The target is an AMP-dependent synthetase and ligase from Alphaproteobacteria, or possibly one domain of it: MIQIELYTNNQDEYAELFESVFNFKPIEEKPGWRQLRHPTYFDIMLFSPPPDKSGQSEFLLPKPGEGGKGIEVVICVKELANLRDAVIDRGFECSEIRHPPWGGVEFLFKLEEGYLFRVKQPPTFAE

The starting design is a 70-residue minibinder: MKKRILIRIELFLVPITEDEFERVIEQDEREAKSYPDDIVTINIYPYRSKPDSGSSSGSGTIKLVPKIFN

Modelled complex:
């Protein structure tokens, strides 16, 4: 099972987003830690590294816009309709909906740290 | 030529058949060809063969951390 750990101080806002919009379920919750699981067996963890005297935690926790560079998390869904509005209603910026020439429909959203998500409805999922 | 790497981790939030998965791969290959020549795309497809297998190909934790030295 794949698990994606996001380093962030925004556990509550991000957990609410993934639970309410993308149907993730809370598995574990403790200070500075949220573990969410989708019924298709993918986890998202939200982790606040504690401060330490060495300053190493500063290297783990990104400044706004500096996180997740060179990586996309692609969320493949059966039905994209209303998901963009739901993400916006949670306070997150989204791209326009696009119809790429290779097929399907998609939009992007980005977390404060810069973690980039692509919500994609492949044409093979259209029923 | 200097190459830039784009890693894509694809999460299927619905059950998917082998035929559907193969077609998603084909579409992703078309998308990758649309990028500039200096971009190398790496797609990671976490999947399970059966719900009760206890493990799957691509099992593991992926941690997203900032780029610190550039």
């Amino acid at each position: 099972m794949i698990q994606i750990e996001l380093y962030t101080n925004n556990q509550d806002e991000y957990a609410e987003l993934f639970e309410s919009v993308f149907n993730f379920k809370p598995i574990e919750e403790k200070p500075g830690w949220r573990q969410l699981r989708h019924p298709t067996y993918f986890d998202i963890m939200l982790f606040s590294p504690p401060p330490d005297k060495s300053g190493q935690s500063e290297f783990l926790l990104p400044k706004p816009g500096e996180g997740g560079k060179g990586i996309e998390v692609v969320i493949c869904v059966k039905e994209l309709a209303n998901l963009r509005d739901a993400v916006i209603d949670r306070g997150f910026e989204c791209s326009e909906i696009r119809h790429p020439p290779w097929g399907g429909v998609e939009f992007l959203f980005k977390l404060e740290e810069g973690y980039l998500f692509r919500v994609k409805q492949p044409p093979t999922f259209a029923e | 030529m200097k190459k830039r790497i784009l890693i894509r981790i694809e999460l299927f939030l619905v059950p998917i058949t082998e035929d559907e998965f193969e077609r998603v791969i084909e579409q992703d290959e078309r998308e990758a060809k649309s990028y500039p020549d200096d971009i190398v795309t790496i797609n990671i497809y976490p999947y399970r063969s059966k719900p009760d297998s206890g493990s799957s190909s691509g099992s593991g934790t992926i941690k997203l951390v900032p780029k610190i030295f550039n």

The site centres on the target strand running from Ile71 to Val77, which pairs with the binder's first strand through backbone hydrogen bonds. To one side lie the target's Ile2, Ile4, Phe22, Phe24, His38 and Phe42, a largely nonpolar surface. To the other, its Trp102, Lys120, Pro122, Pro123 and Phe125 meet the binder's helix. The binder's third strand starts out paired with the target's N-terminal stretch. All structures and binding outcomes here are predicted by computation, and none is measured.

Each variant mutates the working design, meaning the best binder so far, and is compared with it.

Is the interaction with the target likely to be reinforced by Lys63 to His? No, it is likely left as is. In the binder's third strand, Lys63 forms a salt bridge with target Glu5 and rests against Tyr7. The shorter, mostly neutral histidine only grazes target Gln3 and Glu5, so the bridge appears to contribute little.

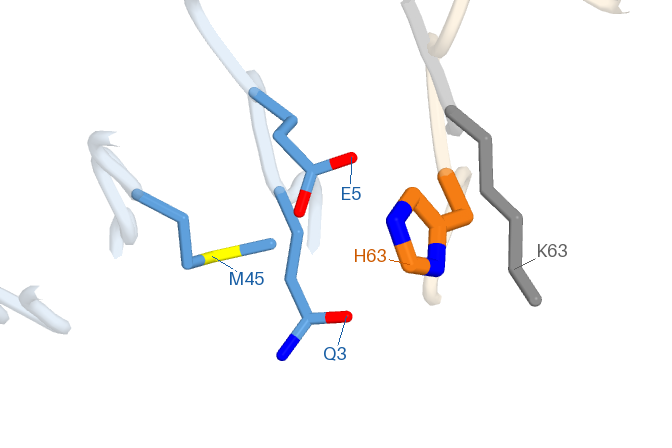
Lys63 to His near target Gln3, Glu5 and Met45, with the old binder overlaid on the new pose; in close-ups the old side chain is gray, the new one orange and target residues blue. Here and below, any dashes link polar atoms that lie close in one sampled model; the text counts only contacts that most of the models share.

Does Lys63 to Phe damage binding to the target? It doesn't; predicted binding is stable. The ring keeps the packing against target Glu5 and Tyr7 but cannot form a salt bridge. Neither replacement suggests that this position needs a charge, and lysine stays.

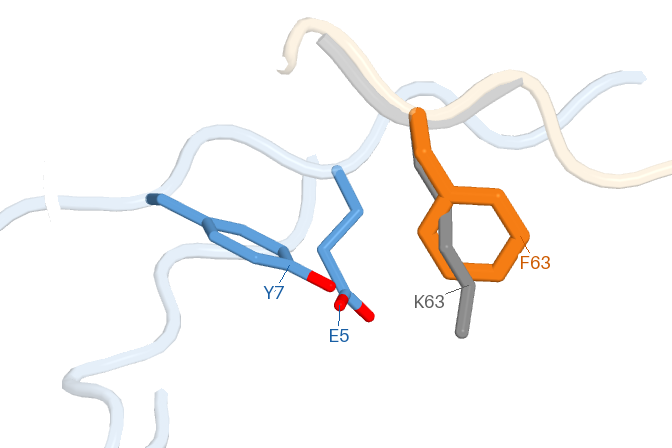
Lys63 to Phe beside target Glu5 and Tyr7.

What's the binding outcome of Ile9 to Val? No meaningful shift is predicted. This first-strand residue keeps its backbone hydrogen bonds to target Glu72 and Val74, and valine touches target Ile2 as well as Ile4. Both side chains are beta-branched and suit a strand, which may be why they are interchangeable.

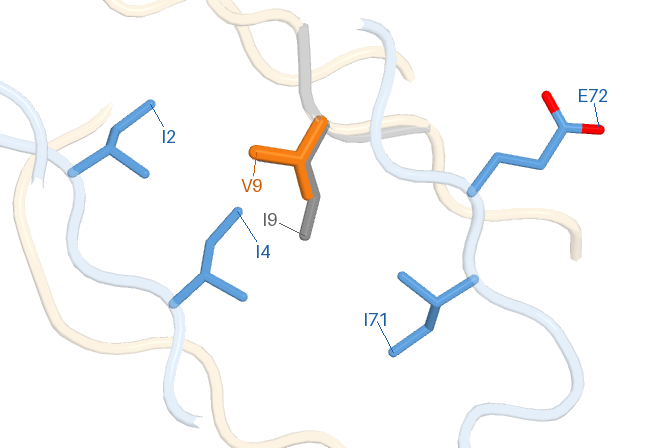
Ile9 to Val among target Ile2, Ile4, Ile71 and Glu72.

With Ser56 to Pro, is binding tightened or loosened? Seemingly neither, in the model. Ser56 sits in a binder loop and just brushes target Met1, while proline makes no lasting contact. Elsewhere, binder Pro51 reaches target Tyr41 and binder Ile9 leaves target Ile4, to no net effect.

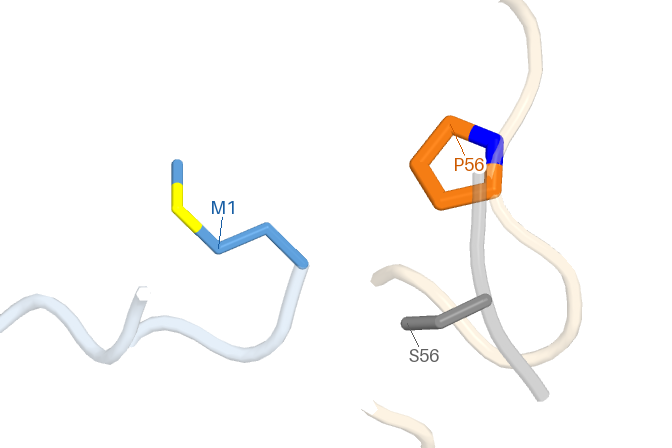
Ser56 to Pro near target Met1.

In the computational model, does Phe69 to Val tighten or loosen the complex? Neither; the modelled binding is about the same. Neither side chain holds on to the target from this end of the binder's third strand. Binder Lys63 loses its salt bridge to target Glu5, again without evident cost.

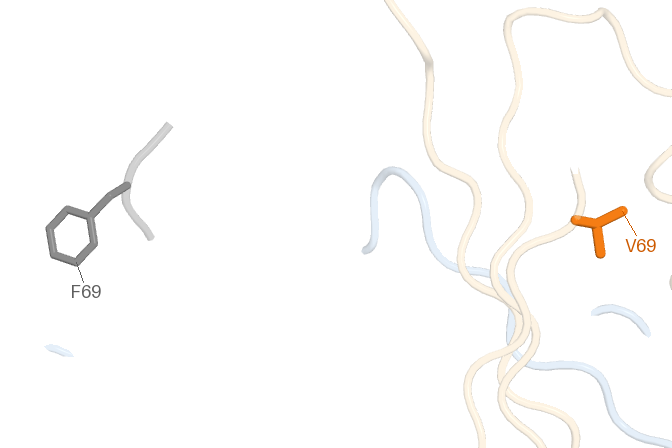
Phe69 to Val, with the old binder overlaid on the new pose and no target residue close enough to draw.

Would the Ile7 to Phe variant bind less well than the working design? Yes, it is predicted to bind less well. The first-strand backbone still bonds to target Gly70 and Glu72, but the ring loses isoleucine's packing on target Ile71. Binder Ile9 and Leu11 also come away from target Ile4, suggesting that the bulkier side chain disturbs the fit along the strand. The starting sequence remains the working design.

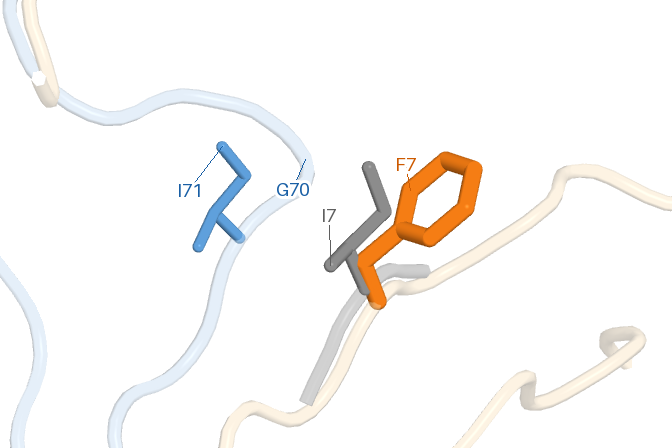
Ile7 to Phe beside target Gly70 and Ile71.

Is the interaction likely to be reinforced by Val14 to Asn? Yes, likely reinforced. In the loop after the binder's first strand, valine lies against target Lys78 and Phe125. Asparagine gives up Phe125 but keeps Lys78 and hydrogen-bonds to its backbone, which a hydrocarbon side chain cannot do.

Binder Glu20 also gains a salt bridge to target Lys78, and binder Leu13 reaches target Val77. These gains plausibly secure the end of the paired strand, although binder Gly60 loses its bonds to target Met1 and Gln3. Asn14 is carried forward.

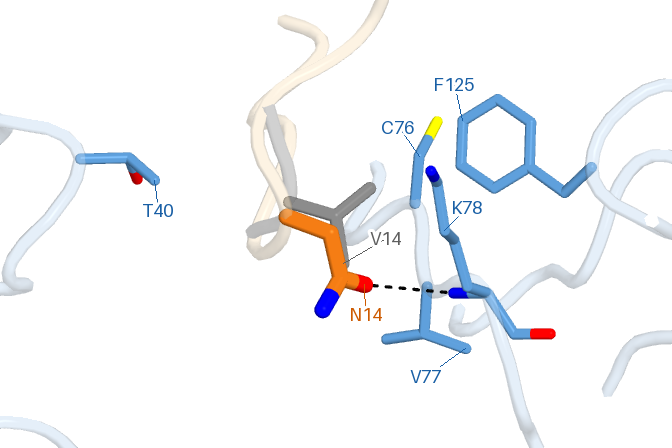
Val14 to Asn with target Cys76, Val77, Lys78 and Phe125.

Does Lys50 to Arg damage binding? It does; predicted binding suffers. Both side chains are positive, and neither makes steady contact with the target from this loop. Binder Gly60 regains its backbone bonds to target Met1 and Gln3, while binder Leu64 leaves target Ile2. The contacts offer no clear explanation, and lysine stays.

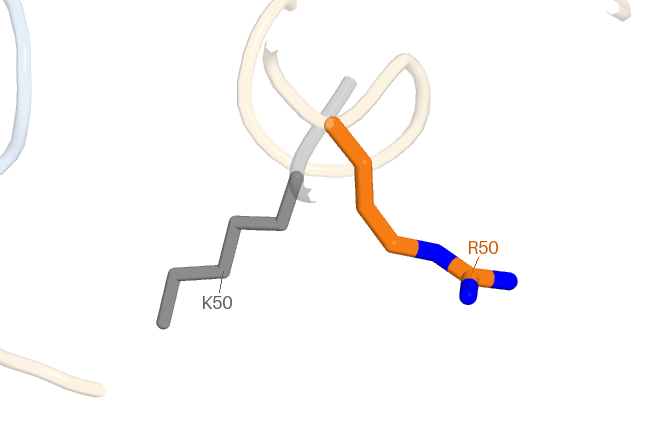
Lys50 to Arg, with the old binder overlaid on the new pose and no target residue close enough to draw.

What's the binding outcome of Asp28 to Ile? A large predicted reduction. From the binder's helix, aspartate forms a salt bridge with target Lys120. With isoleucine, the model cannot place the binder reliably, so there are no new contacts to read. A branched, nonpolar group may sit badly beside that lysine or disturb the helix, and the lost bridge need not be the cause.

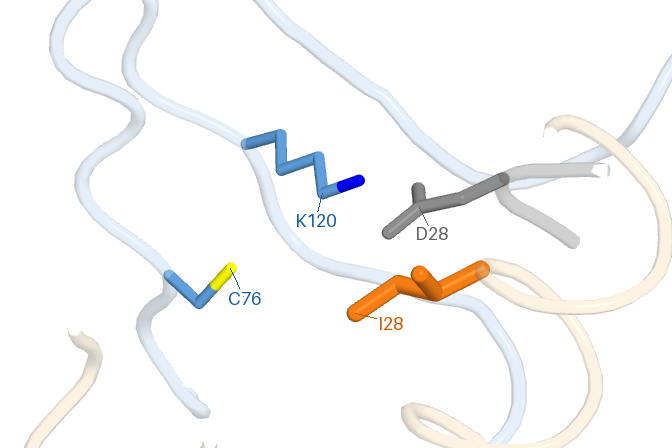
Asp28 to Ile near target Cys76 and Lys120, with the variant overlaid on the earlier design's pose.

With Ser34 to Val, is binding tightened or loosened? Loosened, by the look of the prediction. Both residues touch target Trp102 from the binder's helix, but with valine the binder shifts position. Binder Glu10 loses its salt bridge to target Lys120, and binder Val24 leaves target Pro122. Valine's extra bulk may be awkward against the tryptophan, and serine is kept.

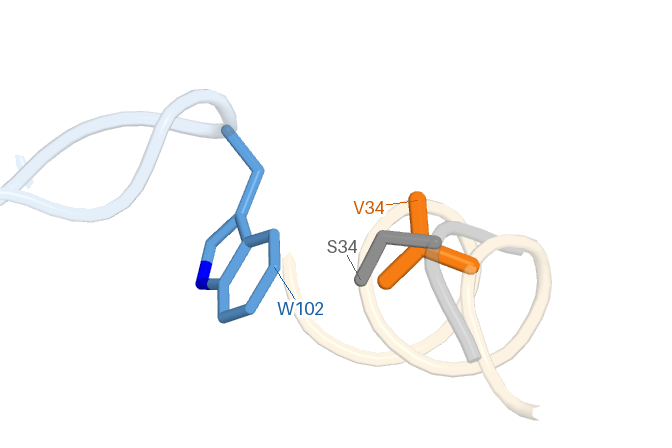
Ser34 to Val against target Trp102.

In the computational model, does Ile62 to Lys tighten or loosen the complex? Neither; the modelled binding hardly changes. In the working design, this third-strand isoleucine now rests on target Tyr41, whereas lysine finds no steady partner. Binder Ile9 picks up target Ile2 and Phe42, which may offset the loss.

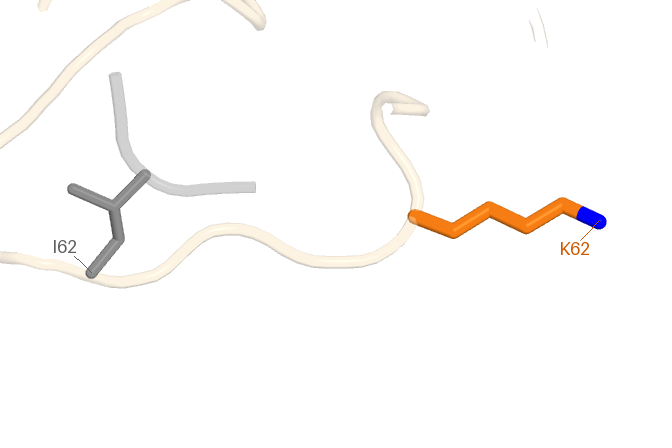
Ile62 to Lys, with the old binder overlaid on the new pose and no target residue close enough to draw.

Would the Arg48 to Gln variant bind less well than the working design? No, it is expected to bind about as well. Both long side chains lie against target Tyr41 from the binder's second strand, so this contact does not seem to need a positive charge. Arginine stays.

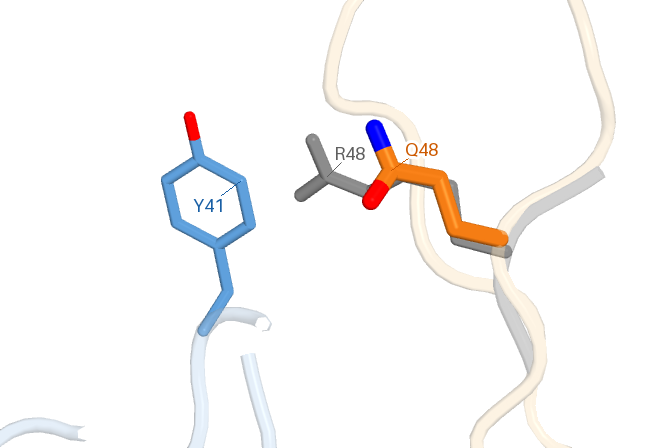
Arg48 to Gln beside target Tyr41.

Is the interaction likely to be reinforced by Pro46 to Ile? Yes, the prediction is that it is. In the working design, this second-strand proline touches only target Ile2, whereas isoleucine reaches both Ile2 and Phe42. Binder Ile9 also gains target Phe42, and binder Leu11 gains target Phe24, though binder Glu20 loses its bridge to target Lys78.

Isoleucine probably fills this nonpolar patch better. It also supplies the backbone NH that proline lacks, which may steady the binder's own sheet. Ile46 joins Asn14 in the working design.

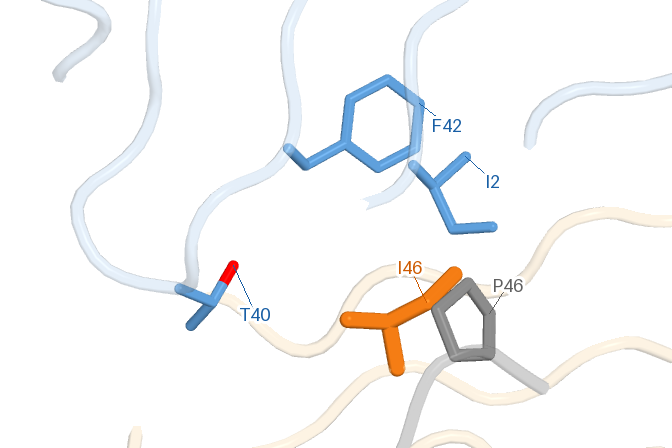
Pro46 to Ile with target Ile2, Thr40 and Phe42.

Do Leu11 to Ala, Leu13 to Asn and Leu64 to Ile together damage binding? They do; predicted binding suffers. Binder Leu11 covers target Phe24, His38 and Phe42, and Leu13, just past the first strand, covers target Phe22, His38, Ile75 and Val77. Their replacements keep the backbone bonds but touch only target Tyr41 and, for alanine, Phe42. Binder Asn14 also loses its hydrogen bond, while position 64 stays on target Ile2.

Lost nonpolar packing is a plausible cause, but no single mutation can be blamed. All three are dropped.

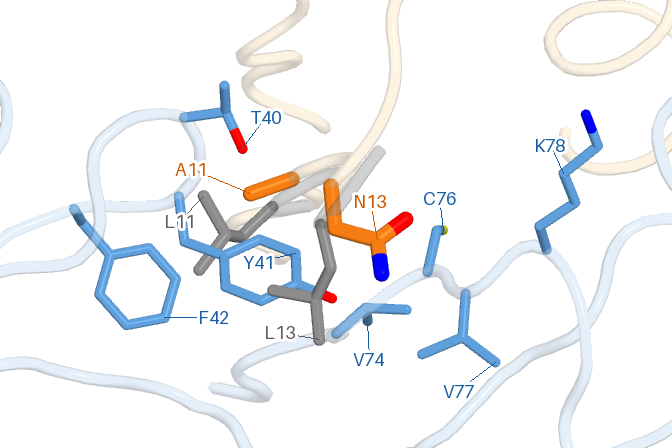
Leu11 to Ala and Leu13 to Asn near target Tyr41, Phe42, Val74, Cys76 and Val77.

What's the binding outcome of Gln27 to Met? The model shows no meaningful shift. From the binder's helix, glutamine touches target Pro123, while the flexible, nonpolar methionine spreads across Trp102, Gly103, Lys120, Pro122 and Pro123. Binder Arg30 also gains a hydrogen bond to the backbone of target Trp102. Broader contact does not by itself improve the prediction, so glutamine stays.

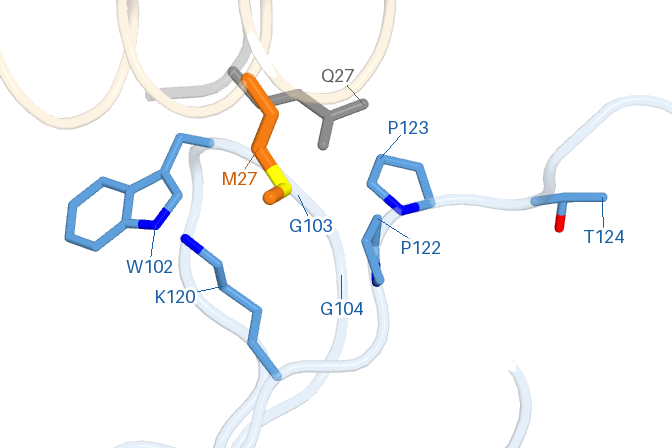
Gln27 to Met among target Trp102, Gly103, Lys120, Pro122 and Pro123.

With Leu6 to Thr, Arg23 to Met and Gln27 to Thr, is binding tightened or loosened? Greatly loosened, according to the prediction. Beforehand, Leu6 in the binder's first strand rests on target Glu72, and Arg23 and Gln27 in its helix rest on target Thr124 and Pro123. The variant has no dependable placement on the target. Threonine is a poor helix former, but the effects of the three mutations cannot be separated.

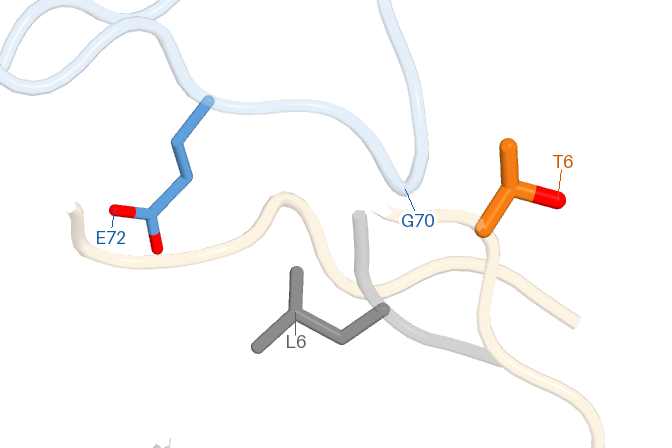
Leu6 to Thr near target Gly70 and Glu72, with the variant overlaid on the earlier design's pose.

In the computational model, do Glu10 to Trp, Leu13 to Met and Arg30 to His tighten or loosen the complex? Neither; modelled binding stays level. In the first strand, tryptophan keeps glutamate's contacts with target Val74 and Cys76 and replaces the salt bridge to Lys120 with packing. Methionine trades target Phe22 for Phe42 while keeping His38, Ile75 and Val77. On the helix, histidine settles against target Trp102, which arginine only skims.

Position 13 seems to accept another long nonpolar side chain, at least in this combination. The working design is unchanged.

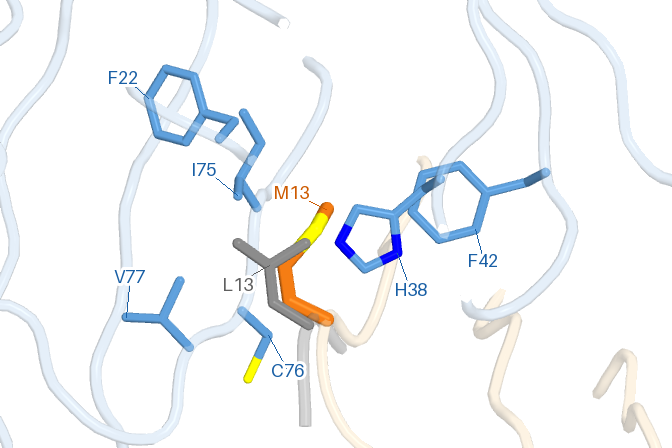
Leu13 to Met among target Phe22, His38, Phe42, Ile75 and Val77.

Would the Leu64 to Met variant bind less well than the working design? No, about as well in the prediction. Both side chains reach target Ile2 from the binder's third strand, and their similar size and nonpolar character probably make them equivalent here.

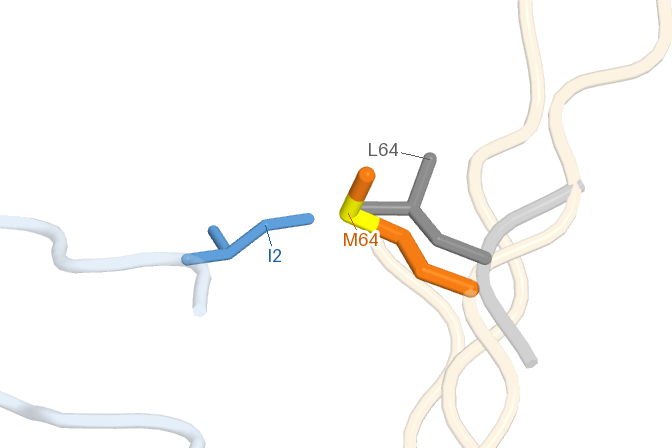
Leu64 to Met beside target Ile2.

Is the interaction likely to be reinforced by Glu10 to Lys, Asp19 to Glu and Gln27 to Met? Yes, likely reinforced. Lysine keeps the first strand's packing on target Val74 and Cys76 without glutamate's salt bridge to Lys120. Position 19, on the helix, stays clear of the target. Methionine again spreads from target Pro123 onto Trp102, Gly103, Lys120 and Pro122, and binder Arg30 bonds to the backbone of target Trp102. Binder Ile7 also gains packing on target Ile71.

Binder Asp28 loses its bridge to target Lys120 too, so that bridge alone is unlikely to explain the result of Asp28 to Ile. Met27 by itself makes no clear difference, which suggests that the gain needs at least one of its companions. All three are carried forward.

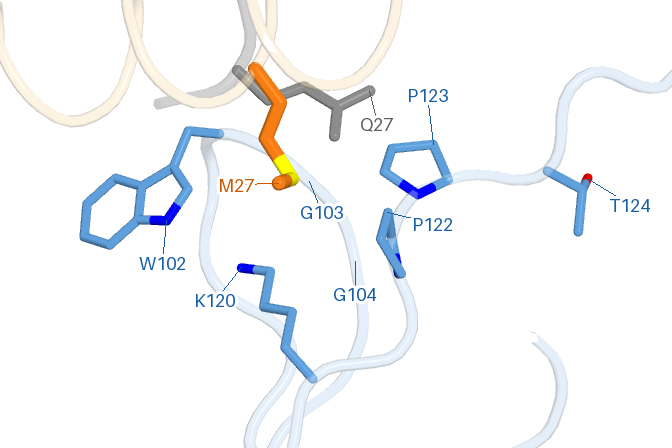
Gln27 to Met, as part of the triple variant, with target Trp102, Gly103, Lys120, Pro122 and Pro123.

This last variant is the best overall. It differs from the start by Glu10 to Lys, Val14 to Asn, Asp19 to Glu, Gln27 to Met and Pro46 to Ile, and is predicted to bind far better, with a confidently modelled interface.

Its sequence is: MKKRILIRIKLFLNPITEEEFERVIEMDEREAKSYPDDIVTINIYIYRSKPDSGSSSGSGTIKLVPKIFN

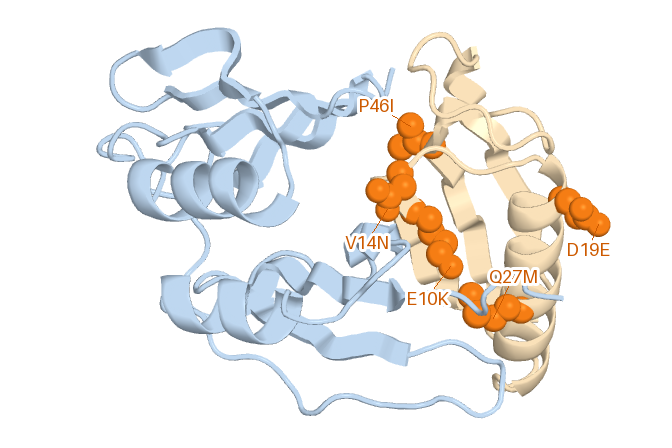
The whole final complex, with the target pale blue, the binder pale orange and the side chains that differ from the start as orange spheres.

For this target, the predictions favor a binder whose residues 7 to 13 pair backbone to backbone with the target's Gly70 to Cys76. Along that stretch they favor isoleucine at binder position 7, isoleucine or valine at 9, and sizeable nonpolar side chains at 11 and 13, facing target Phe22, Phe24, His38, Phe42 and Ile75. Asparagine at binder position 14 bonds to the backbone of target Lys78, and isoleucine at 46 covers target Ile2 and Phe42.

On the binder's helix, the favored design keeps Asp28, with a small Ser34 against target Trp102. Its Met27 lies between that tryptophan and target Pro122 and Pro123, though the benefit appears only alongside Lys10 and Glu19. Salt bridges to target Glu5 and Lys120 look dispensable, and binder positions 48 and 62 to 64 tolerate the changes tried singly.

The predictions argue against phenylalanine at binder position 7, valine at 34, arginine at 50 and especially isoleucine at 28. They also disfavor the combination that makes positions 11 and 13 small or polar and, strongly, the one that joins Thr6, Met23 and Thr27.